Scientist: The target is a DUF5085 domain-containing protein from Staphylococcus, with this sequence: MNQHGLSNMMYKNLVYKEYLDIPLDEMGDYLTDFLKLCAIRELEMKDIVIAKITQITLDQHINVTFYIPITNLHIPDEQVNFRSYLIIEEMLHGRIKNQNYEQEETQVIEDFNYFARENDFKIISPYYHIINYHENFNRVDIKTKIMEME

The starting minibinder is: EEFVEVSLEELGFSEEESKEILEKAEKVLGEEPDLDEIVAFLKEQGGEPAAPDLSPEMLKDANEAVAVEFPDGTLFAFLEGEDNFKVYKAKPN

The predicted pose of the binder on its target:
Amino acid sequence: MNQHGLSNMMYKNLVYKEYLDIPLDEMGDYLTDFLKLCAIRELEMKDIVIAKITQITLDQHINVTFYIPITNLHIPDEQVNFRSYLIIEEMLHGRIKNQNYEQEETQVIEDFNYFARENDFKIISPYYHIINYHENFNRVDIKTKIMEME
Amino acid sequence: EEFVEVSLEELGFSEEESKEILEKAEKVLGEEPDLDEIVAFLKEQGGEPAAPDLSPEMLKDANEAVAVEFPDGTLFAFLEGEDNFKVYKAKPN
Repeated sequence: MNQHGLSNMMYKNLVYKEYLDIPLDEMGDYLTDFLKLCAIRELEMKDIVIAKITQITLDQHINVTFYIPITNLHIPDEQVNFRSYLIIEEMLHGRIKNQNYEQEETQVIEDFNYFARENDFKIISPYYHIINYHENFNRVDIKTKIMEME
Repeated sequence: EEFVEVSLEELGFSEEESKEILEKAEKVLGEEPDLDEIVAFLKEQGGEPAAPDLSPEMLKDANEAVAVEFPDGTLFAFLEGEDNFKVYKAKPN
């Protein structure tokens, strides 16, 4: 009954890199850096990037982790790390489709918090941004995990 | 292929290696275990990163996982969730 509006994330065999304390408006440059690191290593990347954003400071800096599922195998090194799985079940799901990314993102997050409060759920994970990099970043899925309050 | 949940003490190291490893593992696995350090440590012990199929039950409450395979076919899987951490071991048939 309660599962019809919920979503899951499950990705296998990923590379990742964390970037700390970067300007939010430069996130695309850091993603480009990570994509170059993967390309040099001849990683067979799937067409999806998952960005986990864990902090936003008052001066608009973030910590972000980019994950990319791959079809070959990577032995982690100093710049590019590895995960066998990234899994999150029972997630709220929103989508950004237009040219006003920041406003749409804010609205999606507000909708998540409203839904959680109205239905006695707690948001218990960071916000994940799922980006199809064959498309313009204007079409991004945002997901976060919920748990029923006691 | 059959994974069984284990404790860190059951990783099968010698007594002297176990003490050093336990001290290092306690740093890694305290309240916020670092999966990258676990992979690096097991790689030094002869393991290689792997991406085996894990059951939905093993993945249930996990957010991230790493797996390492040893030359004898032994697999370890480390699963980290929001408030939990579990270790599984499988041996070849």

Colleague: All structures and binding outcomes here are computed predictions, with nothing measured in an assay.

Scientist: How does binding shift, if at all, with D to Q at position 36, A to R at 51 and E to R at 82 of the binder?

Colleague: It is predicted to shift sharply downward. In the starting design, our template, D36 on helix 2 forms a salt bridge with target R83 and a hydrogen bond with target Y16. Glutamine lacks that charge, and arginine at loop position 51 may be repelled by target K12. Binder E82 only grazes the target. The mutant has no reliable pose, so these explanations are inferences.

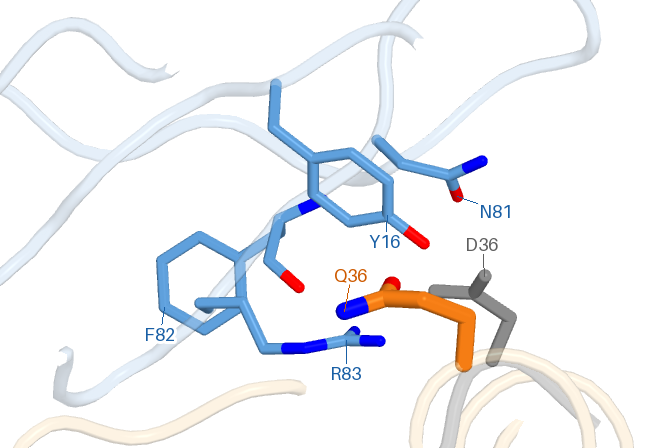
D to Q at position 36, overlaid on the template's pose near target Y16 and R83, with the old side chain gray, the new one orange and target residues blue. The close-ups each come from a single predicted structure, whose polar contacts are dashed; only those that persist from model to model count as bonds in the text.

Scientist: What's the verdict on D to N at position 36 with V to T at 66?

Colleague: Unfavorable: weaker predicted binding, and an uncertain pose. Both substitutions roughly preserve shape, but asparagine cannot form the salt bridge, and threonine adds polarity where V66, on strand 1, rests against target R83. Either could matter.

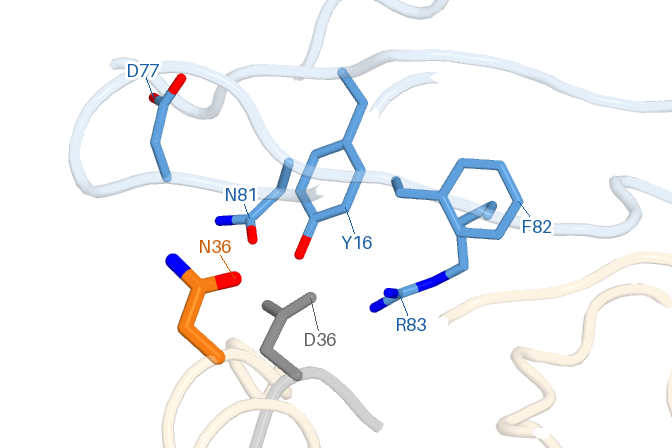
D to N at position 36, overlaid on the template's pose near target Y16 and R83.

Scientist: Could D to L at position 36 with D to Y at 53 weaken the interaction?

Colleague: Yes, it likely weakens it greatly, and no dependable pose emerges. Binder D53, in the loop, pairs with target K12, so this mutant removes both that charge partner and one for target R83.

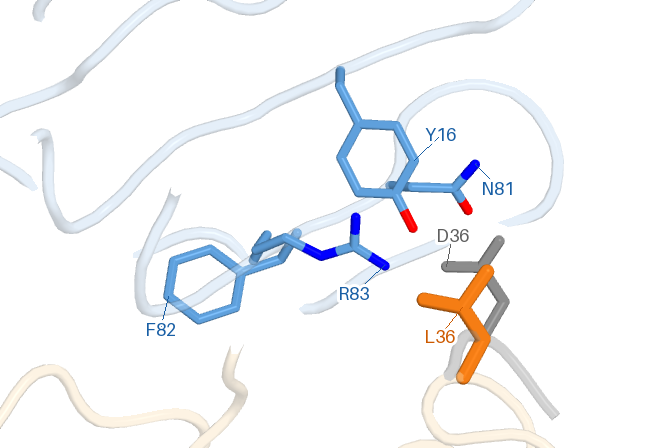
D to L at position 36, near target Y16 and R83.

Scientist: What are L to D at position 35, L to F at 54 and N to Y at 63 likely to do?

Colleague: Likely diminish binding severely. In the template, L35 leans on target R83, L54 lies against target Y85, and N63 pairs backbone to backbone with target I87. A new charge or bulky rings could upset that fit, but the pose is too uncertain to tell.

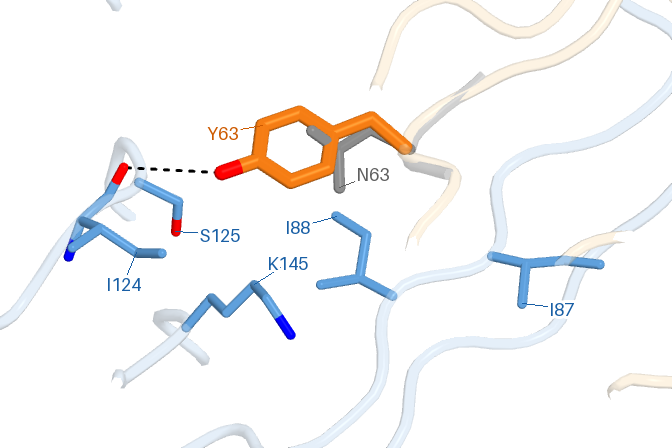
N to Y at position 63, near target I87, I88 and I124.

Scientist: How does binding shift with K to F at position 43 and P to A at 52?

Colleague: Far downward, in the prediction, with no trustworthy pose. The template's K43, on helix 2, touches target I75 and hydrogen-bonds to the backbone of target P76, a bond a phenyl ring cannot make. Binder P52 bonds through its backbone to target Y85, and alanine may loosen that loop.

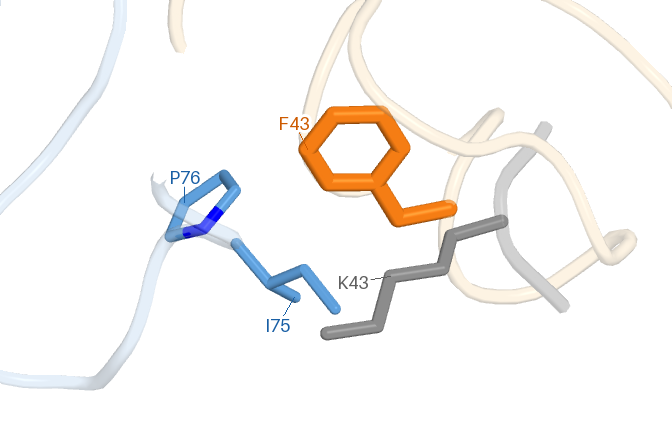
K to F at position 43, near target I75 and P76.

Scientist: And the verdict on K to M at position 43 with A to I at 67?

Colleague: Favorable: stronger predicted binding, so this becomes the template. M43 gives up lysine's hydrogen bond and its contact with target I75 but sits against target P76, so that bond appears dispensable. On strand 1, I67 keeps its backbone bond to target S84 and adds side-chain contact with target S84 and Y85. Binder A51 and A65 also gain packing. A snugger nonpolar fit is plausible, though neither substitution can take sole credit.

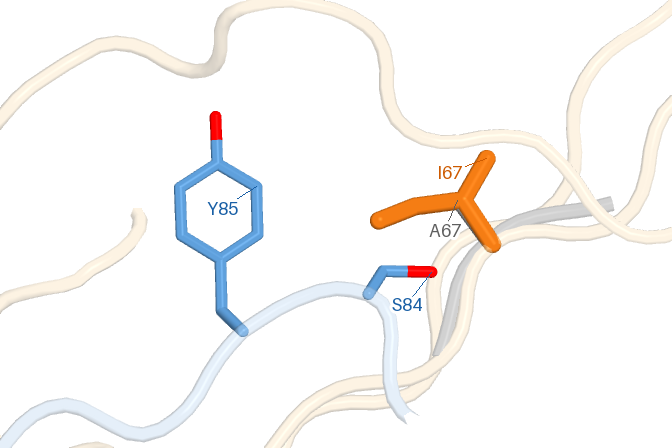
A to I at position 67, near target S84 and Y85.

Scientist: Could L to D at position 35 with L to W at 59 weaken the interaction?

Colleague: Yes, the prediction is much weaker. D35 picks up the salt bridge to target R83 and the hydrogen bond to target Y16, but binder D36 loses both, and M43 leaves target P76. The helix seems to shift, merely trading partners. In the loop, W59 touches target Y85 and I87 just as leucine does.

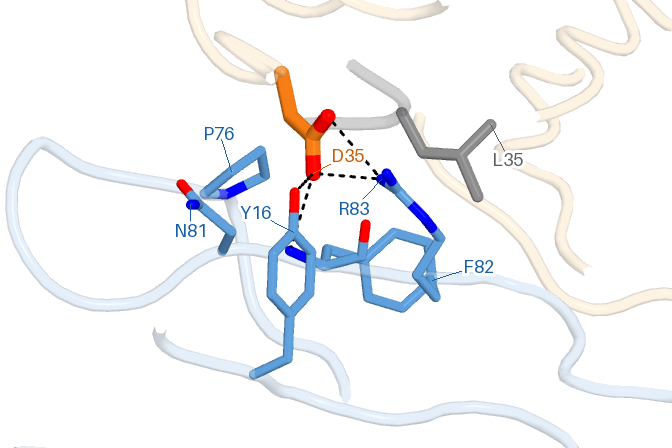
L to D at position 35, with the old binder overlaid on the new pose, near target Y16, P76 and R83.

Scientist: What's A to D at position 51 with L to F at 54 likely to do?

Colleague: Likely reduce binding greatly, leaving the pose unresolved. Binder A51 nestles against target K12, N13 and S84. Aspartate might seem a partner for that lysine, but space could be tight. Phenylalanine may also fit target Y85 less well than leucine.

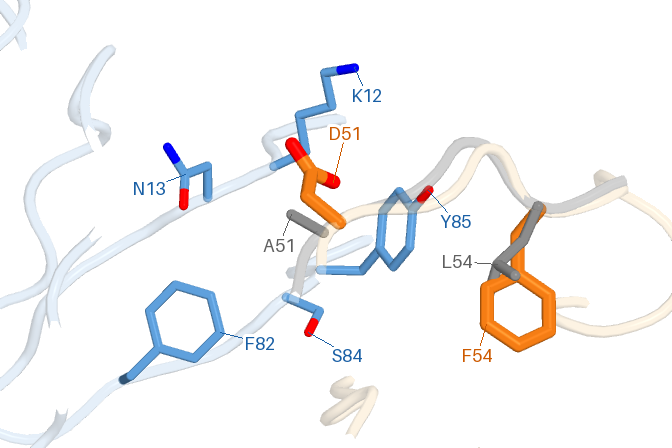
A to D at position 51 and L to F at 54, near target K12, N13, S84 and Y85.

Scientist: How does binding shift with L to Q at position 35, A to L at 51 and L to F at 59?

Colleague: The prediction shifts downward. Q35 scarcely reaches target R83, while F59 keeps leucine's partners. L51 loses the backbone bond to target K12, binder D53 loses its salt bridge, and L54 loses its backbone bond to target Y85. Extra bulk may displace the loop, and a new salt bridge from binder E80 to target R83 apparently fails to compensate.

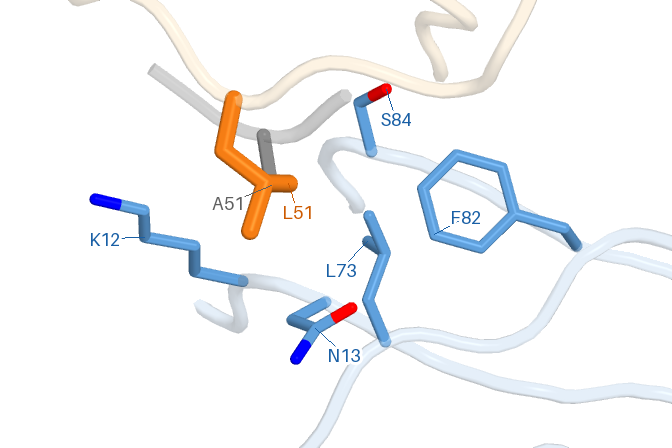
A to L at position 51, near target K12, N13 and S84.

Scientist: What's the verdict on L to Y at position 35, V to S at 39 and L to I at 54?

Colleague: Very unfavorable: far weaker predicted binding. Y35 adds a hydrogen bond to target R83, but S39, on helix 2, loses valine's light touch on target P76. I54 still lies against target Y85 without the backbone bond, perhaps because branching near the backbone alters the loop.

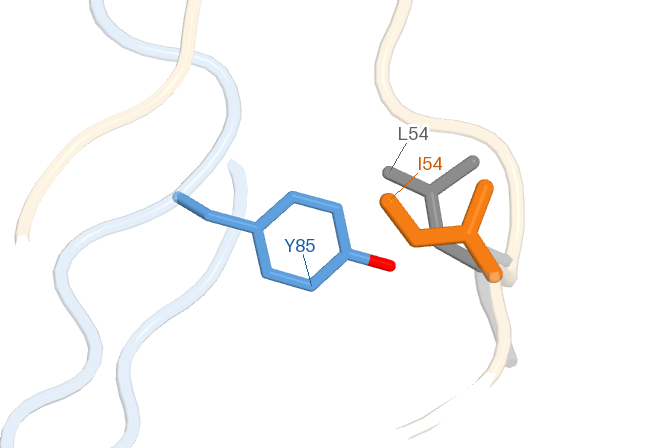
L to I at position 54, beside target Y85.

Scientist: Could V to I at position 39, A to V at 62 and V to A at 87 weaken the interaction?

Colleague: Unlikely; they should strengthen it, and this mutant becomes the template. The longer I39 settles against target P76 and F82, a suitably nonpolar patch. Loop residue V62 only brushes target I87, as alanine does, and binder position 87, on strand 3, has no lasting target contact. The visible gain is at 39, but its effect is not isolated.

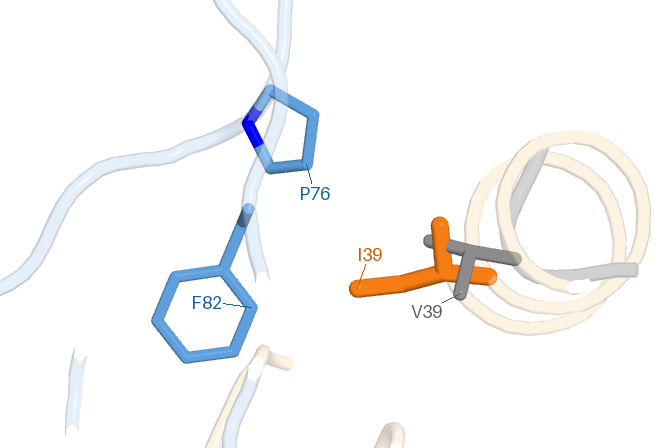
V to I at position 39, near target P76 and F82.

Scientist: What are I to V at position 39, E to L at 80 and P to E at 92 likely to do?

Colleague: Likely nothing much, so the template stays. V39 gives up the close fit against target P76 and F82, while binder positions 80 and 92 make no consistent target contact. Either isoleucine's packing matters little or the other substitutions offset its loss.

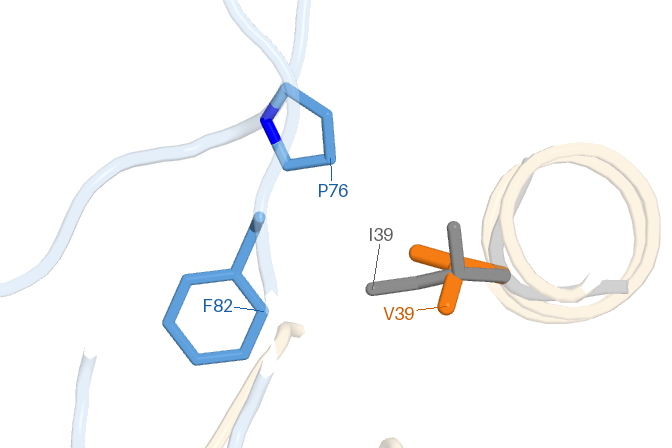
I to V at position 39, near target P76 and F82.

Scientist: How does binding shift with A to V at position 51, D to Y at 53 and E to D at 64?

Colleague: Steeply downward, by prediction, without a credible pose. Valine may crowd position 51, and tyrosine removes the charge facing target K12. Binder E64, on strand 1, forms a salt bridge with target R83 that the shorter aspartate might struggle to reach.

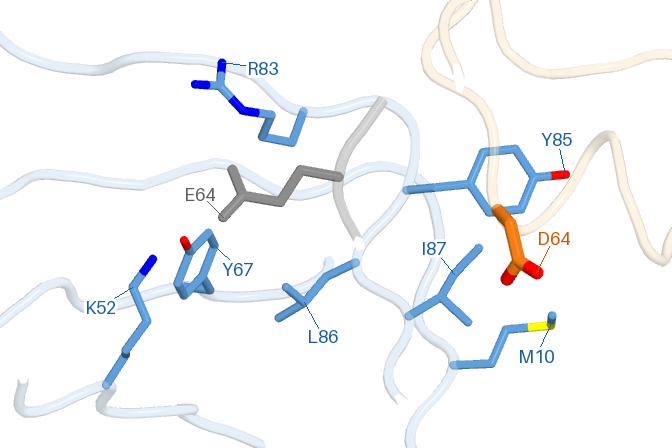
E to D at position 64, overlaid on the template's pose near target R83 and L86.

Scientist: What's the verdict on A to L at position 50 with P to A at 52?

Colleague: Strongly unfavorable: much weaker predicted binding. Both positions keep their backbone bonds, to target S84 and Y85 respectively. However, binder P49 loses target I75, and A51 loses its bond to target K12 and its packing on target S84. Added bulk or lost rigidity may unsettle the neighbors.

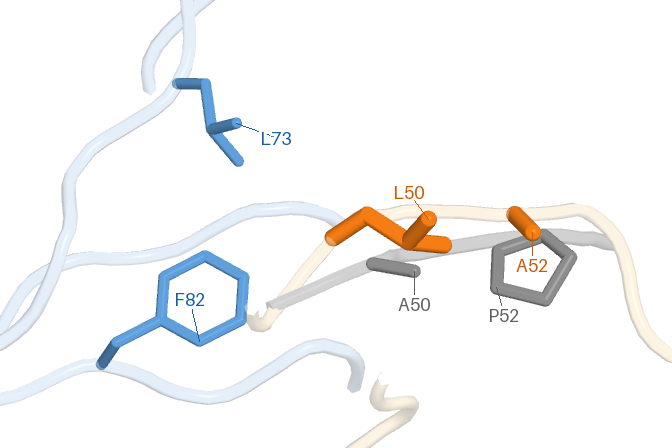
A to L at position 50 and P to A at 52, near target L73 and F82.

Scientist: Could I to V at position 39, F to V at 76 and E to L at 80 weaken the interaction?

Colleague: Unlikely; they should strengthen it, making this the template. The contacts don't explain why: V39 only skims target P76, and binder positions 76 and 80, on strand 2, have no stable target contact. The earlier mutant sharing V39 and L80 is neutral, so either V76 helps indirectly or E92 masks a benefit there.

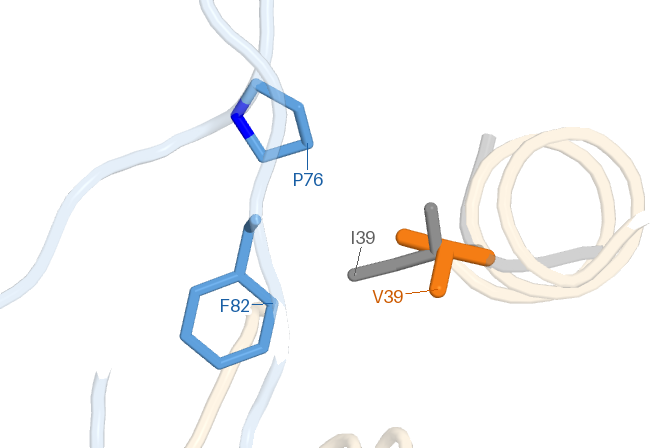
I to V at position 39, beside target P76 and F82.

Scientist: Which design is best overall?

Colleague: This last one, with a confidently modelled interface and far better predicted binding than the start. It carries M43, V62, I67, V76, L80 and A87, with position 39 back to valine: EEFVEVSLEELGFSEEESKEILEKAEKVLGEEPDLDEIVAFLMEQGGEPAAPDLSPEMLKDVNEAVIVEFPDGTLVAFLLGEDNFKAYKAKPN

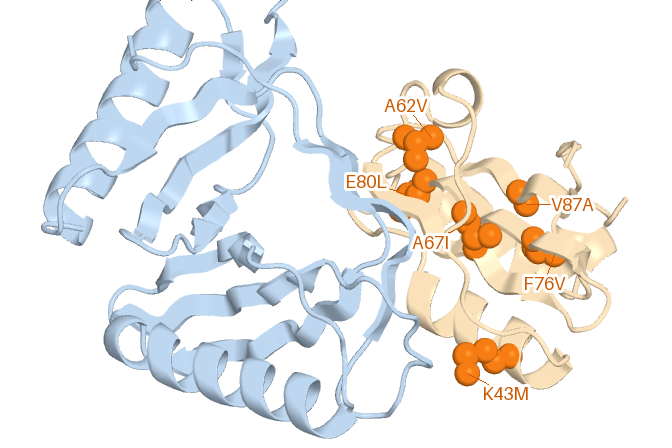
The final complex, with the target pale blue, the binder pale orange and side chains that differ from the start as orange spheres.

Scientist: So what does this target want from a binder?

Colleague: The predictions favor a binder that follows the target's strand from R83 to I87, with backbone bonds from binder positions 50, 52, 54, 63, 65 and 67. They favor acidic D36 and E64 facing target R83, and D53 facing target K12. Nonpolar side chains do the packing: binder L35 and V66 against target R83, M43 and P49 against target P76, and L54, L59 and I67 around target Y85. Position 39 accepts valine or isoleucine.

Since substitutions come in groups, the cautions are inferences. The predictions argue against neutralizing binder D36 or D53, enlarging A50 or A51, replacing P52 or L54, or making position 35 polar, even when that offers a new hydrogen bond.